Designing a nanobody against a YqcC-like protein

The target is a YqcC-like domain-containing protein from Gammaproteobacteria.

Target sequence: MAVKETMQLLTQLREQLQALDLWEGTPPSPELLKSTEPFAVDTLEFHQWLQFIMIPEFEHRIHNNIALPKGFAVSPMAEESWRGKWGERRALILTLRALDELHK

Starting nanobody, numbered sequentially rather than by an antibody scheme: QVQLQESGGGLVQAGGSLRLSCAASGRTESIYIMAWFRQTPGKEREFVAAIRRVLDIELYADSVKGRLTISRGNAKNTVSLQMNVLKPDDTAVYYCAAKSPGDRNGPAYWGQGTQVTVSS

Computed backbone of the complex, before any changes:
Amino acid sequence: MAVKETMQLLTQLREQLQALDLWEGTPPSPELLKSTEPFAVDTLEFHQWLQFIMIPEFEHRIHNNIALPKGFAVSPMAEESWRGKWGERRALILTLRALDELHK
Amino acid sequence: QVQLQESGGGLVQAGGSLRLSCAASGRTESIYIMAWFRQTPGKEREFVAAIRRVLDIELYADSVKGRLTISRGNAKNTVSLQMNVLKPDDTAVYYCAAKSPGDRNGPAYWGQGTQVTVSS
Repeated sequence: MAVKETMQLLTQLREQLQALDLWEGTPPSPELLKSTEPFAVDTLEFHQWLQFIMIPEFEHRIHNNIALPKGFAVSPMAEESWRGKWGERRALILTLRALDELHK
Repeated sequence: QVQLQESGGGLVQAGGSLRLSCAASGRTESIYIMAWFRQTPGKEREFVAAIRRVLDIELYADSVKGRLTISRGNAKNTVSLQMNVLKPDDTAVYYCAAKSPGDRNGPAYWGQGTQVTVSS
């Protein structure tokens, strides 16, 4: 049940990112993703983190029948990251809120 | 708006173990990474370990891999640092740090630090 709905929300999230020109064609360098300097490496914008880390990991876990974390809260991260931009990114925030609710 | 409180520091003999804890309070919903740093007097703060929320991705400095383990604590917005096979070189003030998305070049939140002293 949750798997089908999760995939639908991830697809919706990807399409919304693309519509806002927030889906990038070139991934960040591997060094940026694996550095032991977490605050410097975590200079990824929140939309890059969604595209290159969260969405692929969720899809990987779903494909391999691996449990997703329970009780996570991605929508507050989005709200903080996109402070001042909630109007233009409202659809994204609502989709992430639905994802949070689905995996409560 | 985020406050961090470290605990668990102290004096331990070489080869011993210690578990540090850090609790975040305030506007914690936006925190996506929590980390431990350490500092010896006269030196710069050194990264030790970090954990990214949601998927609990762990990061470690090479100097501590295999001996120190970061994990999510039992309480919400808490992280722990399990320190095994401690050496005198591990003596330092250990700081908890946290960061929100969108602060990629902004200041992190820092705790006040907890002293770890490893005696011979």

All structures and binding effects here are computed predictions, not measurements.

1. L55F edits a CDR2 leucine that rests against the target's E57, F58 and P69. Following this edit, the target is predicted to be bound better than by the starting design. The phenylalanine keeps those neighbours and also reaches target M54 and R61, probably because its broad ring covers more of this helical surface. The variant becomes the running best.

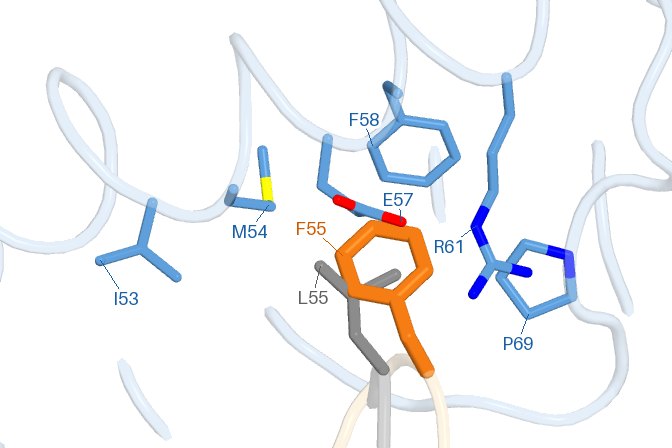
L55F, with the old side chain in gray, the new one in orange and target residues, including M54, F58 and R61, in blue. These views use one predicted model apiece and draw its polar contacts as dashes; the text follows the consensus of the predictions, so the two can differ.

2. G106S changes a CDR3 glycine that has no lasting contact with the target. With this edit, the binder is expected to bind about as tightly as the running best. The serine finds no stable partner either, which may be why it matters so little. Glycine stays.

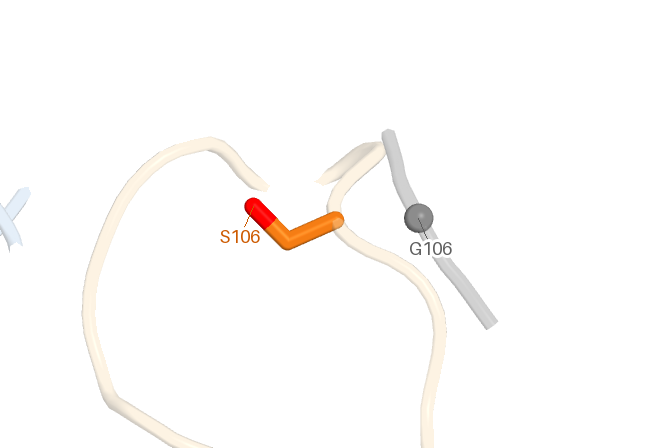
G106S, with no target residue near enough to draw.

3. Y32V and P101K come together. In CDR1, Y32 hydrogen-bonds to target W49 and lies against it and M77; in CDR3, P101 touches target F46 and M77, and its backbone hydrogen-bonds to S81. The thing to know about this pair is that it weakens the predicted interaction. V32 keeps only M77, while K101 turns toward the target's V41, D42 and L44, hydrogen-bonding to their backbone. These polar contacts apparently fail to repay the lost ones, and neither edit is kept.

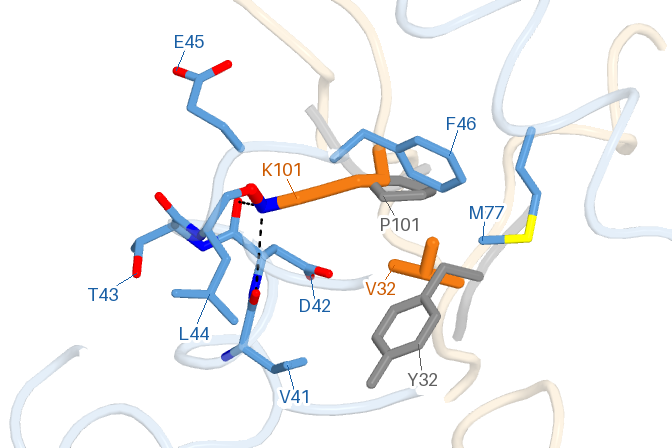
P101K and Y32V beside target residues V41 to F46 and M77.

4. V54N, L59S and A108Y replace residues that touch the target at P69 and F72, at S35, and at F39, respectively. Predicted affinity for this variant goes down sharply. The nanobody can no longer be placed reliably, so there are no new contacts to interpret. Lost hydrophobic packing or crowding by the tyrosine could be responsible. The edits are dropped.

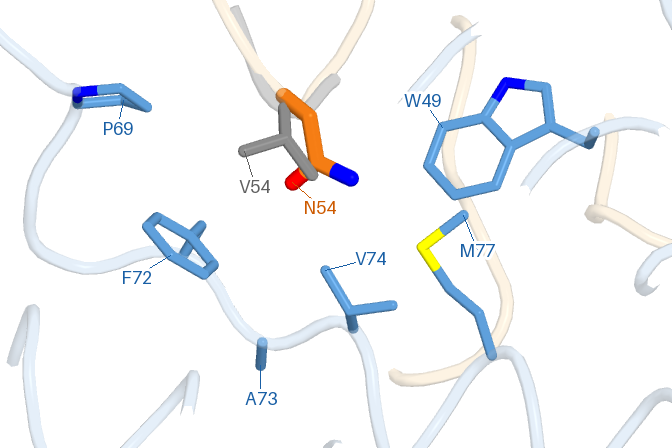
V54N overlaid on the earlier pose, near target W49, P69, F72 and V74.

5. S30D, I33F and A98S alter CDR1 and CDR3. S30 sits against target E80, I33 meets target P38 and F39, and A98 just grazes F39. Following these edits, the target is predicted to be bound far worse than by the running best. No dependable binding arrangement emerges. A ring at position 33 might crowd the target's loop, but the cause is unresolved, and the set is discarded.

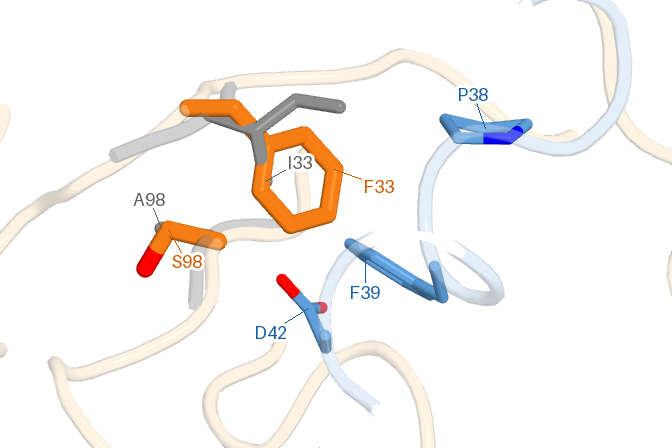
I33F and A98S overlaid on the earlier pose, near target P38, F39 and D42.

6. P101F and D103P both fall in CDR3, where P101 contacts target F46, M77 and S81 and D103 has no consistent partner. With this pair, the binder is expected to bind more tightly. F101 gives up the hydrogen bond to S81 but adds target W49 to F46 and M77, while P103 only brushes target E45. An aromatic ring plausibly suits this hydrophobic patch, though the new proline could also shape the loop. Both edits carry forward.

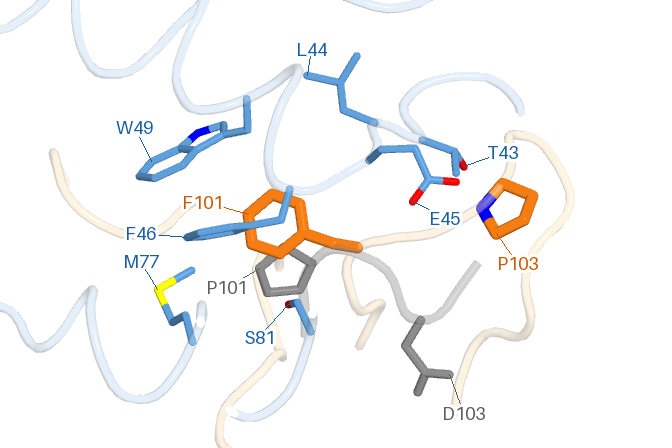
P101F and D103P with target E45, F46, W49 and M77.

7. S30G, I33A and G106S change the serine against target E80, the isoleucine against target P38 and F39, and the unengaged CDR3 glycine. The thing to know about this combination is that it strengthens the modelled interaction. G30 and A33 make only faint contact, but S106 now rests on target T43 and hydrogen-bonds to it through its own backbone. Since G106S alone changed little, trimming CDR1 may let CDR3 settle differently. All three edits are kept.

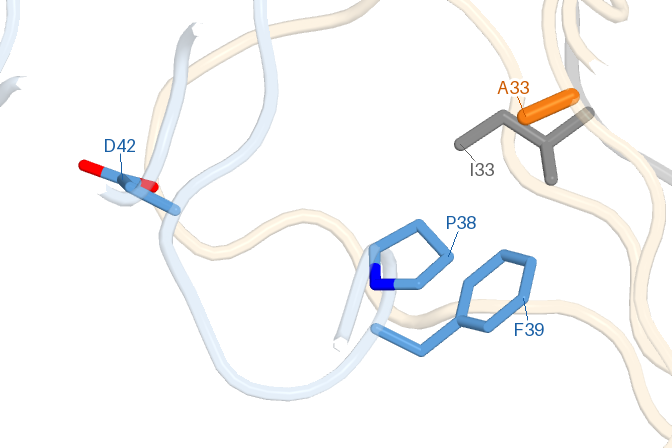
I33A beside target P38, F39 and D42.

8. E29G, R52N, R53L and A108T span all three CDRs. E29 touches target P76 and E80, and A108 touches target F39. R52 and R53 hydrogen-bond to the target backbone at L33 and A73, respectively, with R53 also against M77. Predicted affinity for this variant goes up. The nanobody shifts, and G29 forms a backbone-to-backbone hydrogen bond with target M77. N52 and L53 largely disengage, while T108 stays on F39. Removing a negative charge beside target E80 may help CDR1 approach, though no edit can be singled out. This becomes the running best.

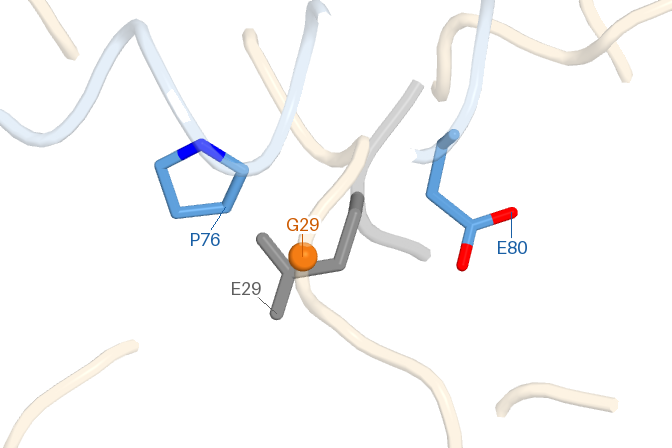
E29G beside target P76 and E80.

9. V54S, F55I and F101S change three hydrophobic residues. V54 touches target W49, F72, V74 and M77; F55 covers the patch around target F58; and F101 meets target F46, W49 and M77. Following these edits, the target is expected to be bound much worse than by the running best. The complex has no trustworthy arrangement, plausibly because so much nonpolar surface is gone. None of the edits stays.

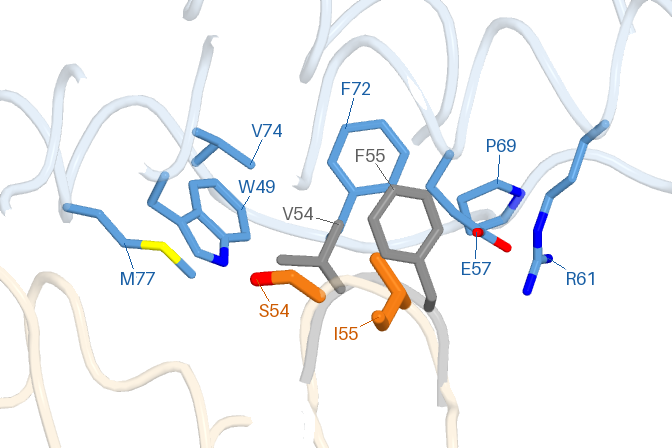
F55I and V54S overlaid on the earlier pose, near target W49, E57, R61 and F72.

10. F101P restores the original proline in place of the ring that meets target F46, W49 and M77. With this edit, the binder is expected to bind far less tightly. Proline still touches F46 and M77 but misses W49. This lone edit shows that F101 matters in its own right, probably by filling the patch more completely. Phenylalanine stays.

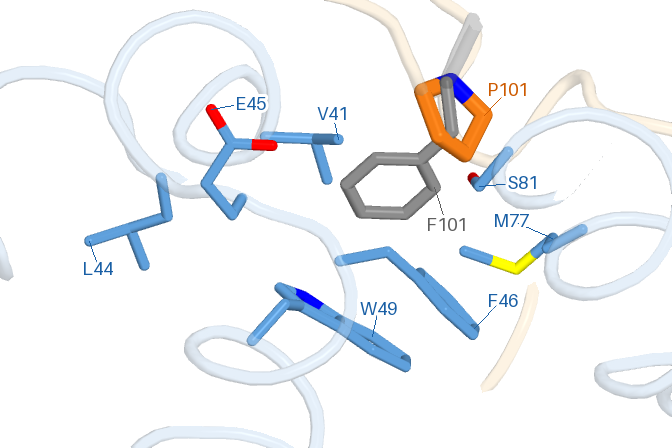
F101P among target F46, W49, M77 and S81.

11. G29N, G30I, F101H and S106G arrive together. G29 hydrogen-bonds to target M77, G30 skims target P76, M77 and E80, F101 occupies the W49 patch, and S106 grazes target T43 and L44. The thing to know about this set is that it greatly weakens the predicted interaction. The nanobody moves: N29 and I30 lean on P76, the backbone bond disappears, H101 misses W49 and G106 disengages. Both CDR1 bulk and a smaller, more polar ring could contribute. The set is dropped.

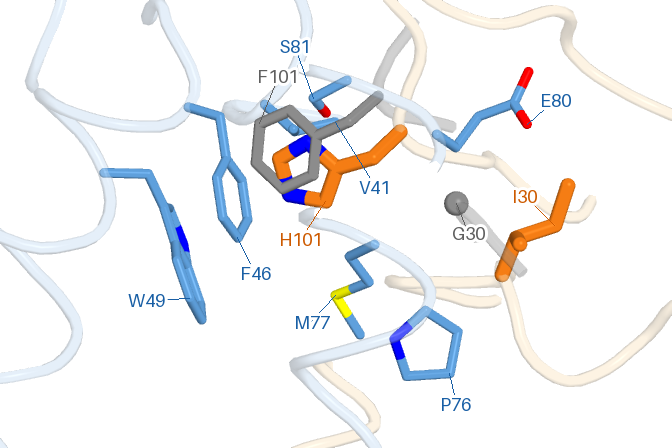
F101H and G30I with target F46, W49, P76 and M77.

12. F55N replaces the ring lying across target M54, E57, F58, R61 and P69. Predicted affinity for this variant falls steeply. Asparagine holds on to P69 alone, and seems too short and polar to cover this surface. F55 remains.

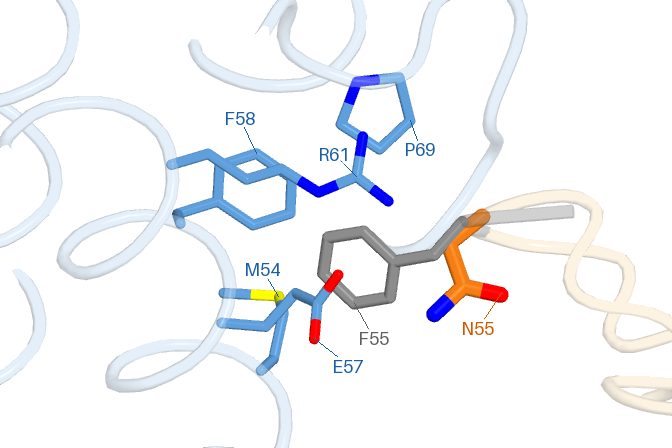
F55N beside target M54, E57, F58, R61 and P69.

13. L59W enlarges a CDR2 residue that touches target E37. Following this edit, the target is predicted to be bound about as well as by the running best. Tryptophan lies on target T36 and P38 instead, apparently an even trade along the same loop. Leucine is retained.

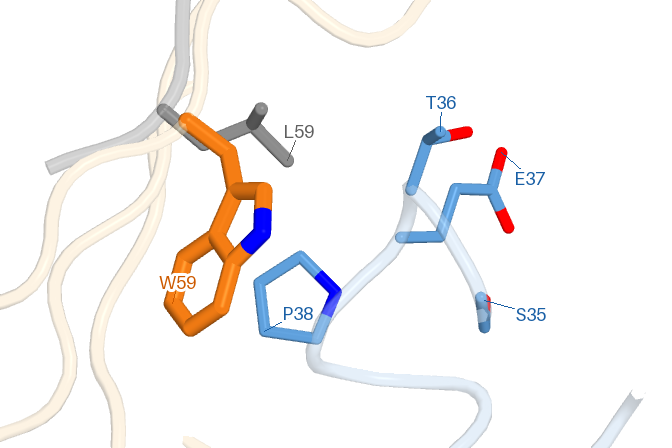
L59W along target residues S35 to P38.

14. R27E and G30Y alter CDR1. R27 forms a salt bridge with target E80 and touches the like-charged R83, while G30 lightly meets target P76, M77 and E80. With these edits, the binder is expected to bind much less tightly. Y30 presses against P76 and hydrogen-bonds to E80, but E27 loses contact and binder G29 loses its backbone bond. Charge reversal, added bulk or both may be to blame. Neither edit is kept.

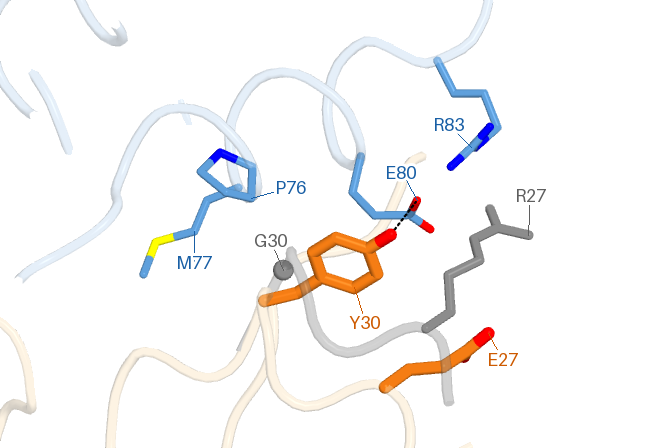
G30Y and R27E near target P76, M77, E80 and R83.

15. G29S, F55Y, D56G and I57T change the glycine bonded to target M77, the ring on the target's F58 patch, an unengaged aspartate and an isoleucine grazing target E57 and R61. The thing to know about this group is that it severely weakens the computed interaction. S29 lacks the backbone bond, Y55 loses R61, and G56 and T57 offer little or no contact. Position 29 may need glycine's flexibility, though the other edits cloud that reading. The running best is unchanged.

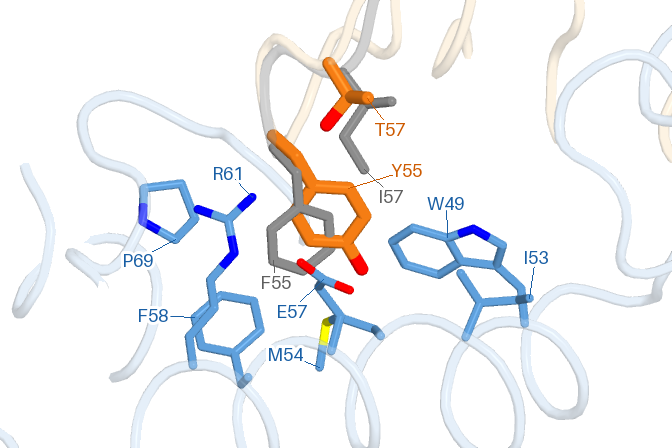
F55Y and I57T with target M54, E57, F58 and R61.

16. G102Y replaces a CDR3 glycine that just reaches target E80 and S81. Predicted affinity for this variant goes down. Tyrosine touches the same residues just as lightly, so the contacts do not explain the loss. Glycine stays.

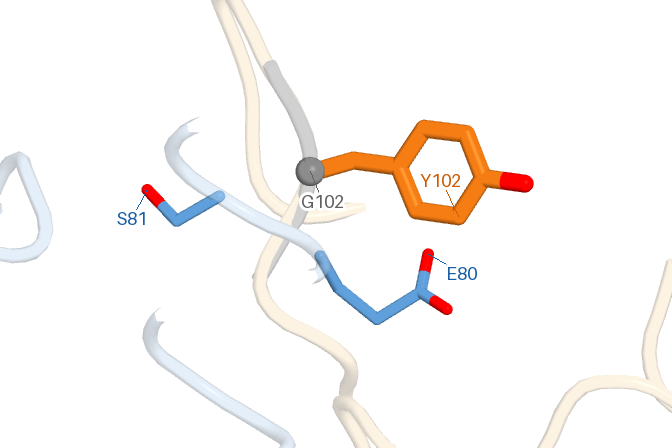
G102Y beside target E80 and S81.

The overall best is variant 8, carrying E29G, S30G, I33A, R52N, R53L, L55F, P101F, D103P, G106S and A108T. It is predicted to bind far better than the starting design, with a confidently modelled interface.

Final sequence: QVQLQESGGGLVQAGGSLRLSCAASGRTGGIYAMAWFRQTPGKEREFVAAINLVFDIELYADSVKGRLTISRGNAKNTVSLQMNVLKPDDTAVYYCAAKSFGPRNSPTYWGQGTQVTVSS

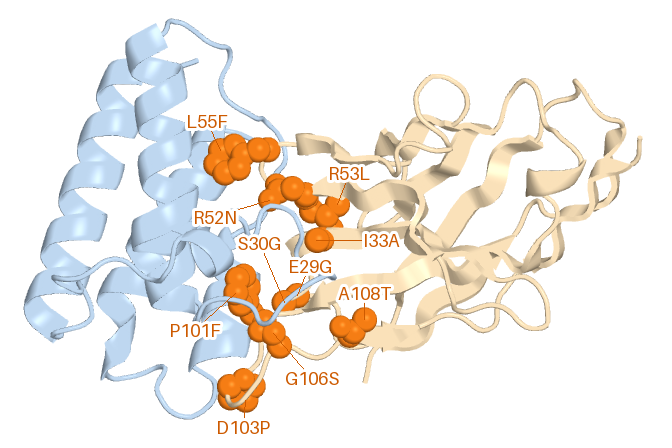
The final complex, with the target in pale blue, the binder in pale orange and side chains that differ from the start as orange spheres.

So what does this target want? The predictions most clearly favor phenylalanine at binder positions 55 and 101, the first across target M54, E57, F58, R61 and P69, the second against target F46, W49 and M77. Binder V54 adds hydrophobic contact around W49, while binder A33, A35, F37, A97, K99 and T108 surround the target's F39.

On evidence from combined edits only, the predictions also favor small residues at binder positions 29, 30 and 33, with G29 bonding to the backbone of target M77, and an arginine at 27 to pair with target E80. Binder position 59 accepts leucine or tryptophan. They argue against asparagine at 55, proline at 101 and tyrosine at 102 and, more tentatively, against polar residues at 54 or 101, bulk at 29, 30 or 33, and a negative charge at 27.